Design review of a minibinder for an Actinomadura ATP/GTP-binding protein

The binder covered a surface made mostly of loops, with a few strand residues, on an ATP/GTP-binding protein from Actinomadura. The site combined nonpolar side chains, exposed backbone and several lysines and arginines. All structures and outcomes here were computed, so they are plausible predictions that no experiment has checked.

Target sequence, possibly a single domain: MGLTDNEAVDAVNGPGGNAPPAQAPPTTLQLVDEALTTKGFPVPVVHTAPNGKTYVRVRTALWVDNFDVVQTEPVSAGDQTVQATAKPVSVRWNMGEDEFTCKSAGSKDGKSCNYTYKQSSARQPGGKYQITATITWNITWTCEGDDCDNAGGDLGERPISSGPTPLVVSEIQTNTGQ

Starting binder sequence: DEDEFEDLFQRANNLGELLKKLAKKAKKKFGKNYKKAKKFVKKFFKFYFDDDDDELRARLFKEFLEAFKKQ

The two are predicted to dock like this:
Amino acid sequence: MGLTDNEAVDAVNGPGGNAPPAQAPPTTLQLVDEALTTKGFPVPVVHTAPNGKTYVRVRTALWVDNFDVVQTEPVSAGDQTVQATAKPVSVRWNMGEDEFTCKSAGSKDGKSCNYTYKQSSARQPGGKYQITATITWNITWTCEGDDCDNAGGDLGERPISSGPTPLVVSEIQTNTGQ
Amino acid sequence: DEDEFEDLFQRANNLGELLKKLAKKAKKKFGKNYKKAKKFVKKFFKFYFDDDDDELRARLFKEFLEAFKKQ
Repeated sequence: MGLTDNEAVDAVNGPGGNAPPAQAPPTTLQLVDEALTTKGFPVPVVHTAPNGKTYVRVRTALWVDNFDVVQTEPVSAGDQTVQATAKPVSVRWNMGEDEFTCKSAGSKDGKSCNYTYKQSSARQPGGKYQITATITWNITWTCEGDDCDNAGGDLGERPISSGPTPLVVSEIQTNTGQ
Repeated sequence: DEDEFEDLFQRANNLGELLKKLAKKAKKKFGKNYKKAKKFVKKFFKFYFDDDDDELRARLFKEFLEAFKKQ
């Protein structure tokens, strides 16, 4: 079972008399990119209250999971060690009939992030809106060591979007008397 | 309790039915105490309706009181 590992390594060093030139060491930014790719960013998780069903003219609370700082492990090559930090800055909501931005994760009480529908979902495919949320992080990084091209920098914003979350939005109807 | 209110939303087919369910719950909790029942429903409205939608809130409040009195 484990014997094949060694033969693959030997094949790389085949005859020819000349070794290939060594590959250039990575730049600082290439190493930062490697750190970010290895860490990965979480996919936002959409929540609403009421959940699954709400009504026109009802203030629906919105919030996401994973609105958190993302920090890579330190990553080294040669005499440089990088680490990146992404701070969440906003959530952009697509509610179907409108799109807007909240500056926080939101909360179940809806005070910091909410939406009030104007039209029911009856005319939407499947009778439902499909909600998405996009968290934007702002990424900075640091580098320590003699091989660092720079001691740190700002890579700007990274948006990551949720998949769609279905929501039924019904008409306001009250009955008098029955 | 926000979870209690959320359950009422999920079980009702429309807001009229929701208000009847809310009225039954208020009557069980408070009996004839209109002052406490009014505070209870005002808390519900604060969670789920904009403060400036006065027409809707007045209509829903009237329907709540009618349902509450019928209990």

The binder had 71 residues and four helices. Its F9, L15, Y48, F49 and L56 lay against a patch formed by target P50, Y55, V58 and I172. Its L15 and G16 made backbone hydrogen bonds with target Q173, while its D3, D50 and D53 formed salt bridges with target K108, R59 and R57, respectively. Every mutation below was in the binder, and each trial was built on and compared with the best design so far.

Trial 1 changed D to F at position 3 and A to V at position 12. Following these mutations, the binder was predicted to bind less tightly. It could no longer be placed reliably on the target. D3, in the first helix, had paired with target K108, and the backbone of loop residue A12 had bonded to target K53. Losing the charge or crowding the loop could each have been responsible.

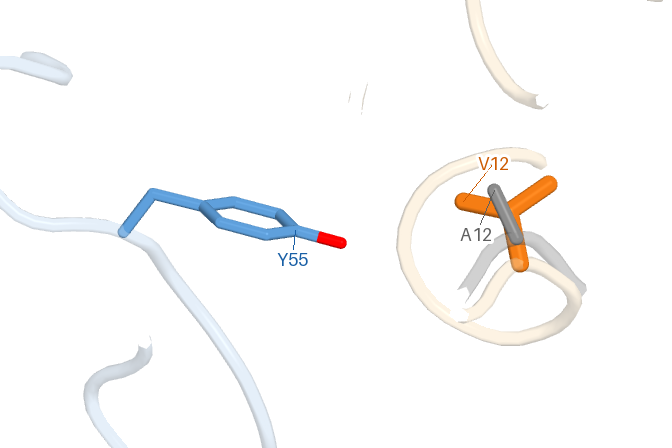
A to V at binder position 12 near target Y55, with the old side chain gray, the new one orange and target residues blue. These views use one predicted model apiece and draw its polar contacts as dashes; only those that persist from model to model count as bonds in the text.

Trial 2 introduced E to N at position 6, L to I at 15 and K to R at 20, together a neutral change for predicted binding, and none was kept. In the second helix, I15 preserved leucine's contacts with target Y55, I172 and Q173, suggesting that a similar nonpolar side chain could serve. Binder N6 still touched target P50 but lost the hydrogen bond to N51. Binder R20 grazed target N175, and binder F47 gained contact with target D109.

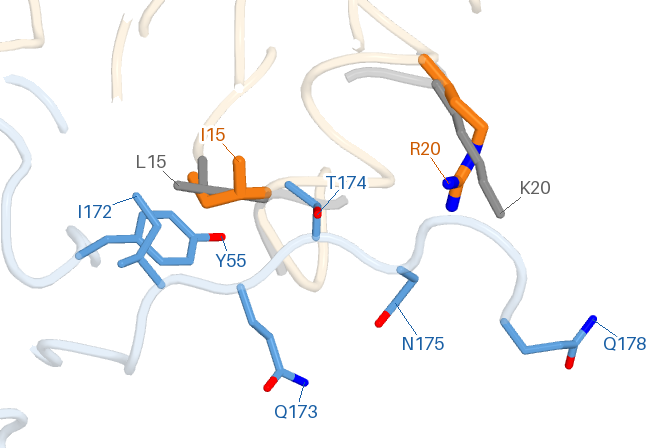
L to I at binder position 15 and K to R at 20, with target Y55, I172 and Q173 to N175.

Trial 3, with F to W at position 9 and D to L at 53, gave a variant expected to associate less readily, and no dependable bound arrangement emerged. Binder F9 had rested on target P50, Y55 and V58, where tryptophan may have been too bulky. Leucine also could not replace the salt bridge from binder D53 to target R57, so the cause remained ambiguous.

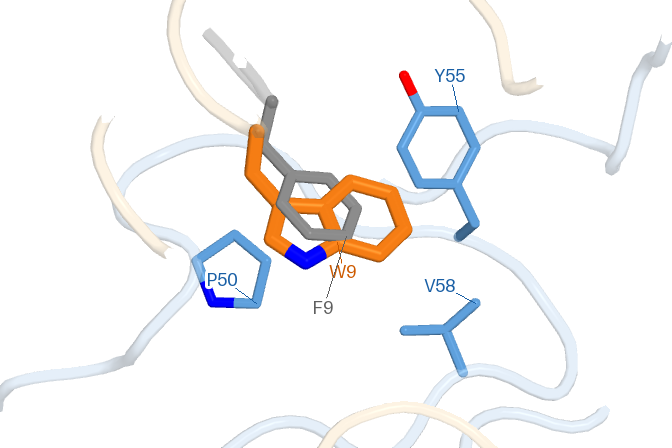
F to W at binder position 9, with target P50, Y55 and V58.

Trial 4 changed E to H at position 17 and E to I at 63. All told, the variant was predicted to bind more strongly, and both mutations were carried forward. In the fourth helix, I63 gave up glutamate's hydrogen bond to target T174 but stayed against that residue, perhaps suiting its methyl group. Binder H17 brushed target T176, where glutamate had made no lasting contact. Either could have supplied the gain.

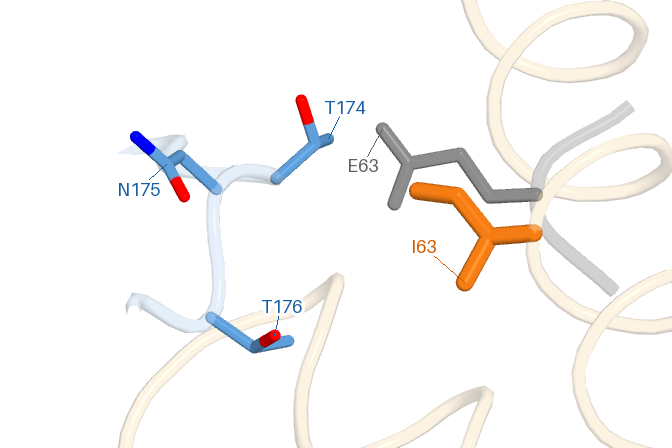
E to I at binder position 63, with target T174, N175 and T176.

Trial 5 changed L to E at position 15 alone. The predicted binding outlook was strongly negative, and the complex lost any well-defined arrangement. Leucine had nestled against target Y55 and I172. A carboxylate there would probably be stripped of water without a compensating partner.

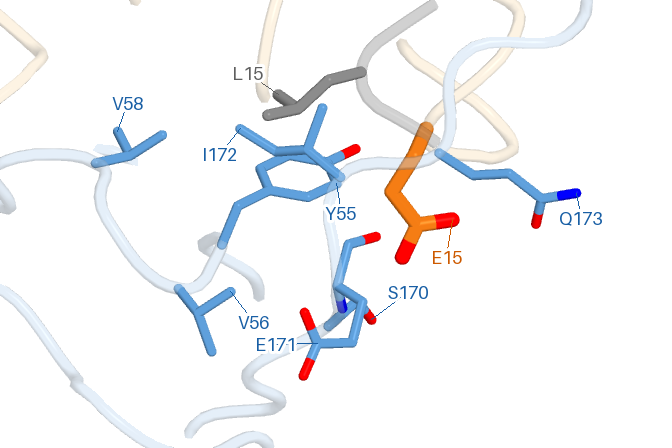
L to E at binder position 15, with target Y55, V58, I172 and Q173.

Trial 6 changed A to S at position 12, N to K at 13 and F to I at 47. With these mutations, tighter binding was predicted, and all three were kept. In the third helix, I47 made a backbone hydrogen bond to target R59, which phenylalanine had only grazed. Binder S12 merely brushed target K53 and Y55, where alanine's backbone had bonded to both, and K13 touched them as lightly as asparagine had. This exchange of bonds did not clearly explain the gain.

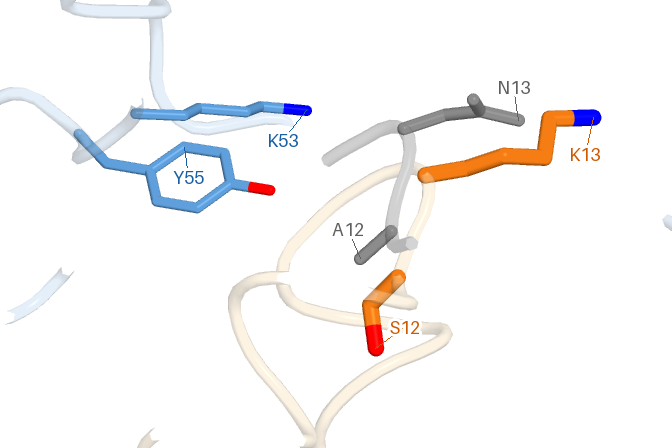
A to S at binder position 12 and N to K at 13, with target K53 and Y55.

Trial 7 introduced E to L at position 6, L to A at 15 and K to Q at 20, a setback for predicted binding. Binder A15 retained the backbone bond to target Q173 but no longer reached Y55 or I172. Binder L6 stayed on target A49 and P50 without bonding to N51, and Q20 touched target T176 as lysine had. Contact with target P50 was gained by binder Q10 and lost by Y48. Since trial 2 had tolerated losing the N51 bond, the shortened side chain at 15 was a plausible, though unisolated, cause.

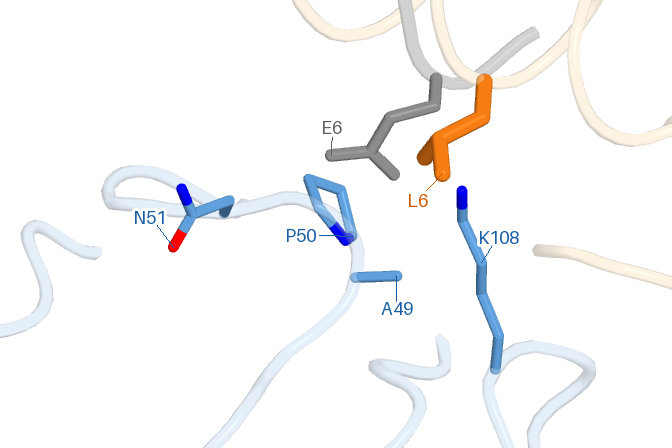
E to L at binder position 6, with target A49, P50, N51 and K108.

Trial 8, with D to T at position 50, produced a variant computed to associate less readily. This loop aspartate had formed a salt bridge with target R59, which threonine only skimmed. Binder E55 also lost its bridge to target R57, although binder L15 gained contact with target V58. The result suggested that these arginines favored acidic partners.

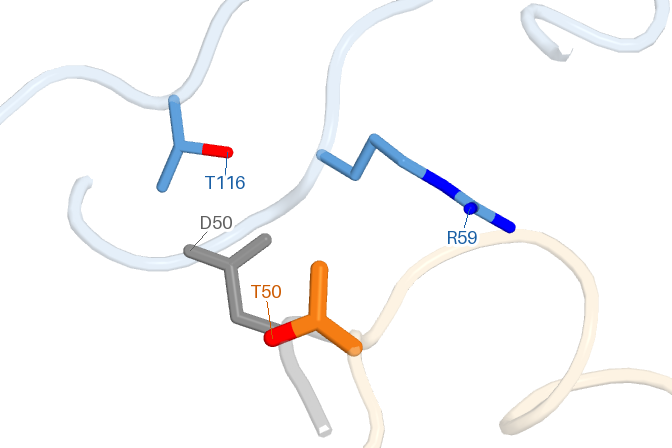
D to T at binder position 50, with target R59 and T116.

Trial 9 changed L to K at position 15. Overall, the variant was predicted to bind far more weakly, with no trustworthy placement on the target. Both signs of charge had now fared badly against target Y55 and I172, pointing to the cost of burying any charge there.

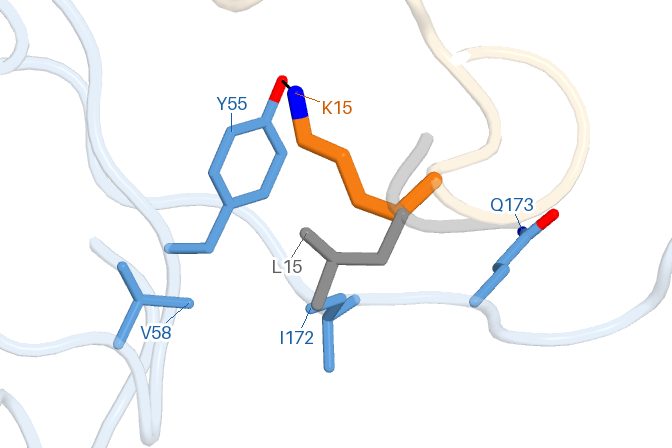
L to K at binder position 15, with target Y55, V58, I172 and Q173.

Trial 10 changed L to Y at position 15 and I to M at 63. The computed outlook for binding was very poor, and the bound arrangement became uncertain. Tyrosine may have been too large or polar for leucine's place beside target Y55 and I172. The replacement of binder I63, which had rested on target T174, could also have contributed.

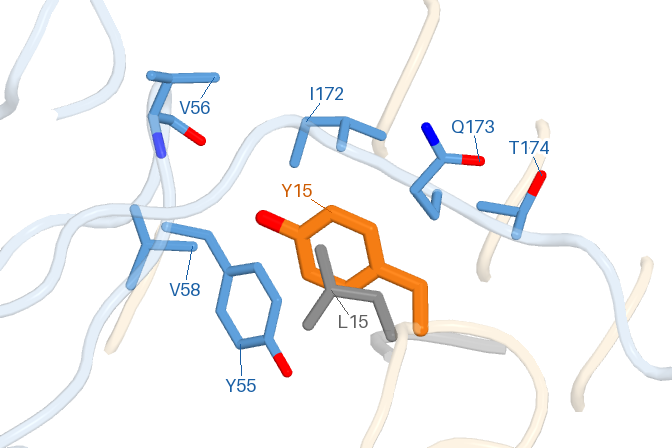
L to Y at binder position 15, laid onto the earlier design's pose, with target Y55, V58, I172 and Q173.

Trial 11 changed K to D at position 46 and D to K at 54. After these mutations, the binder was expected to bind more tightly, and both were retained. Binder D46 kept lysine's backbone hydrogen bond to target R59, and position 54 had no persistent target contact in either form, so direct contacts did not explain the gain. Reduced repulsion was one possibility, since binder K46 had sat near target K111 in the starting design.

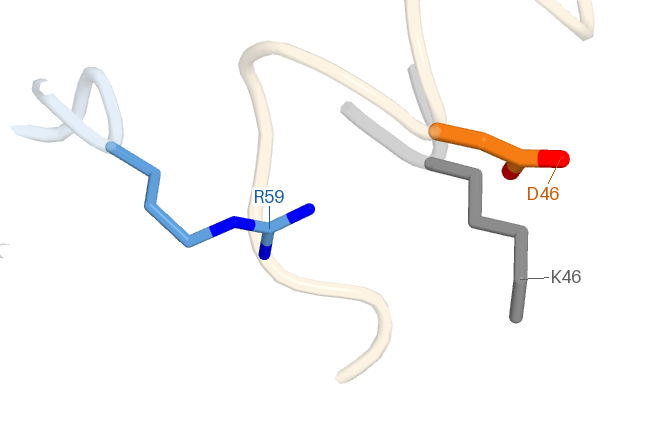
K to D at binder position 46, with target R59.

Trial 12 introduced E to V at position 2, an improvement for predicted binding that was carried forward. Near the start of the first helix, glutamate had lain against target D109, whereas valine leaned on target K108. This may have relieved contact between two acids while giving lysine's hydrocarbon stem a nonpolar neighbor. The backbone bond to target K53 also passed from binder S12 to K13.

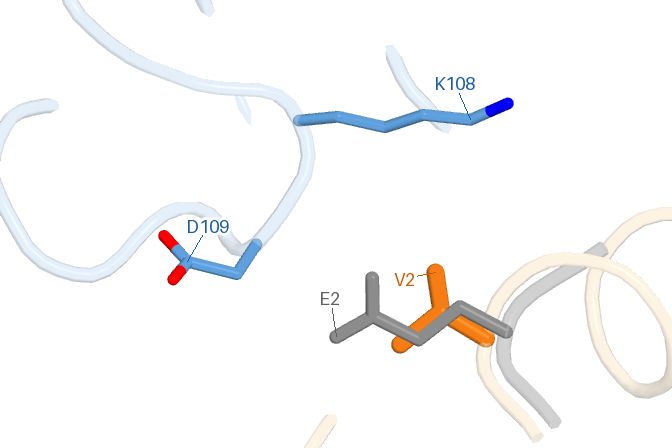
E to V at binder position 2, with target K108 and D109.

Trial 13, with E to D at position 6 and N to S at 14, yielded a variant predicted to associate less readily. The shorter D6 still bonded to the backbone of target N51 but lost contact with P50. Loop residue S14 preserved asparagine's contact with target Q173 and its bond to the N175 backbone, while binder K13 lost its bond to target K53. Neither mutation could be blamed alone.

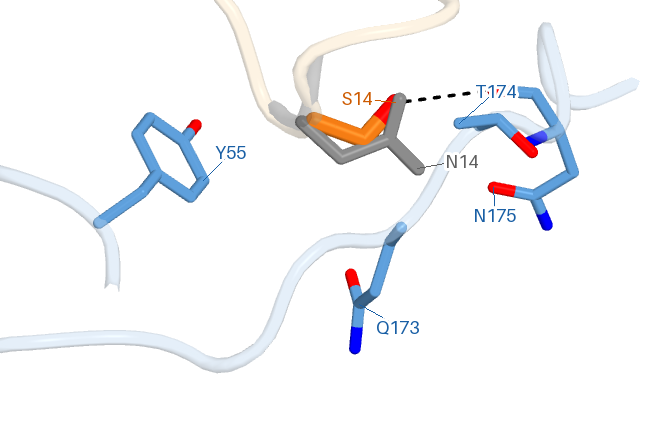
N to S at binder position 14, with target Y55, Q173, T174 and N175.

Trial 14 changed N to S at position 14 and Y to F at 48. On balance, weaker binding was predicted. Binder F48 kept tyrosine's contacts with target P50, V58 and R59, while S14 stayed on target Q173 and bonded to its backbone instead of N175's. The bond to target K53 moved back from binder K13 to S12, and binder E6 and F9 gained contact with target N51 and V58, respectively. These shifts offered no clear explanation.

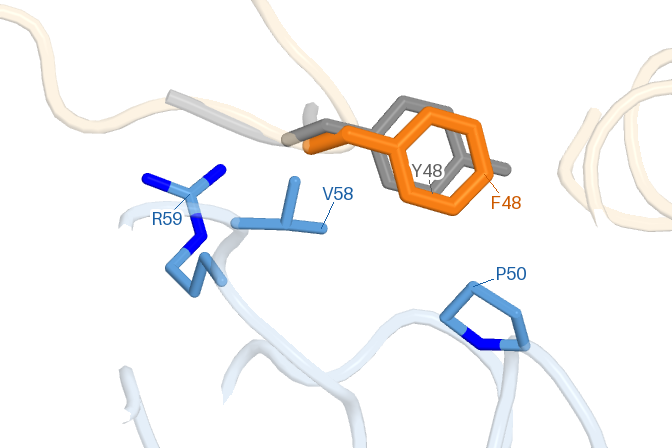
Y to F at binder position 48, with target P50, V58 and R59.

Trial 15 changed Q to K at position 10 and N to S at 14. The modelled binding outlook was sharply negative. Glutamine, in the first helix, had bonded to the backbone of target N51, but lysine found no stable partner. Binder S14 kept asparagine's contacts and K13 again lost its bond to target K53. New contacts from binder F9 to target V58 and binder R59 to target T174 did not compensate. The drop exceeded those of the other S14 variants, implicating position 10, although serine was never tested alone.

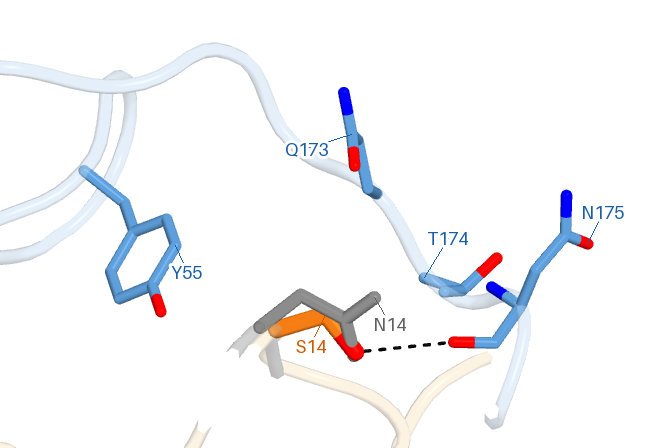
N to S at binder position 14, with target Y55, Q173, T174 and N175.

Trial 16 changed L to N at position 15 and R to P at 59. Following these mutations, the binder was predicted to bind much less tightly, and its placement was unresolved. Asparagine put a polar amide where leucine had met target Y55 and I172. Proline removed a positive charge near target R57 but may have distorted the fourth helix. Either substitution could account for the loss.

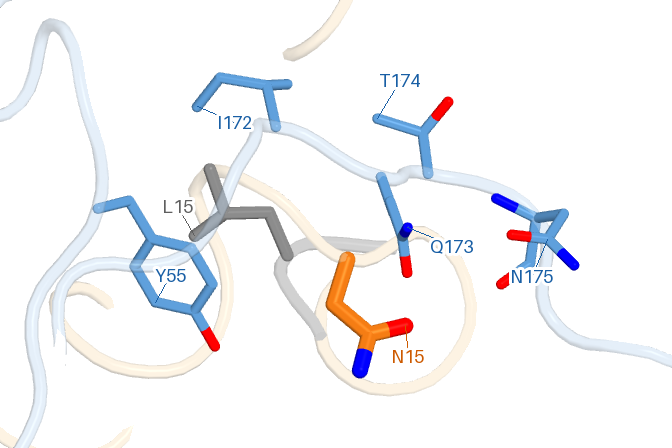
L to N at binder position 15, laid onto the earlier design's pose, with target Y55, I172 and Q173 to N175.

Trial 17 introduced R to K at position 59, which set predicted binding back. Binder R59 had sat near the like-charged target R57, whereas lysine lay against target T174. Binder E55 lost its salt bridge to target R57, and binder K13 its bond to target K53. Despite the apparent repulsion, arginine may have helped hold the surrounding interface in place.

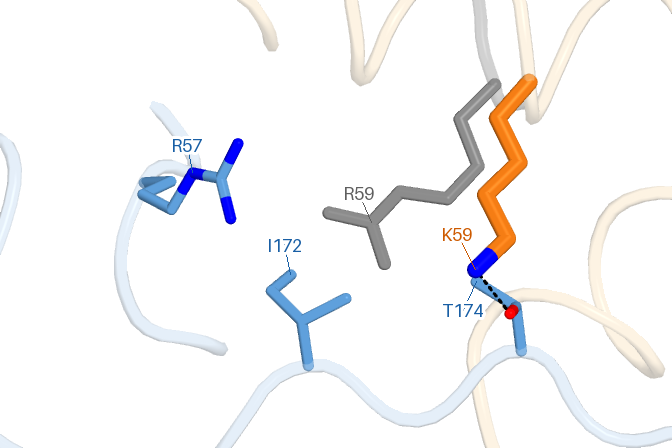
R to K at binder position 59, with target R57, I172 and T174.

The best design overall came from trial 12. It was predicted to bind far better than the start, with a confidently modelled interface. It carried E to V at position 2, A to S at 12, N to K at 13, E to H at 17, K to D at 46, F to I at 47, D to K at 54 and E to I at 63.

Final binder sequence: DVDEFEDLFQRSKNLGHLLKKLAKKAKKKFGKNYKKAKKFVKKFFDIYFDDDDKELRARLFKIFLEAFKKQ

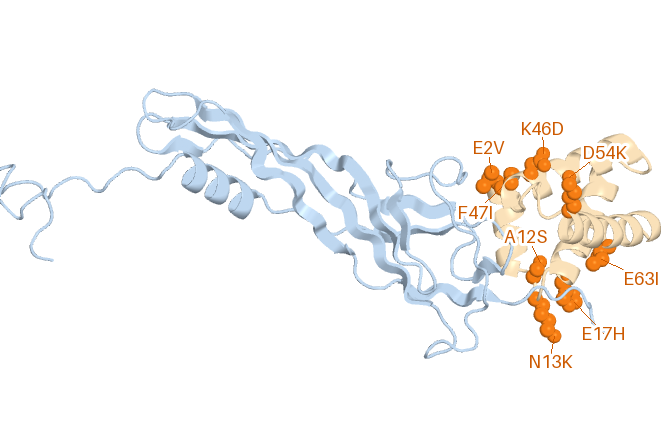
The whole final complex, with the target pale blue, the binder pale orange and side chains that differ from the start as orange spheres.

Above all, the predictions favored a medium-sized aliphatic side chain at binder position 15, against target Y55 and I172. Leucine served and isoleucine appeared tolerable. Either charge was highly unfavorable, and variants containing alanine, asparagine or tyrosine also fell back, though each carried other mutations. Around it, the favored design kept aromatic F9, Y48 and F49 over target P50, Y55 and V58, and L56 against target R57 and I172. Backbone hydrogen bonds ran from binder positions 15 and 16 to target Q173, and from 46 through 49 to target R59.

At the edges, the predictions favored E6, Q10 and N14 in the binder for hydrogen bonds to the target backbone at N51 and N175, and acids at 3, 53 and 55 for target K108 and R57. Aspartate was preferred to threonine at binder position 50, although its salt bridge was not evident in the final model. Nonpolar side chains suited binder position 2 and, less certainly, 63. Beyond charge at 15, the predictions argued against an acid facing target D109, lysine at binder position 10 and replacing binder R59, even with lysine.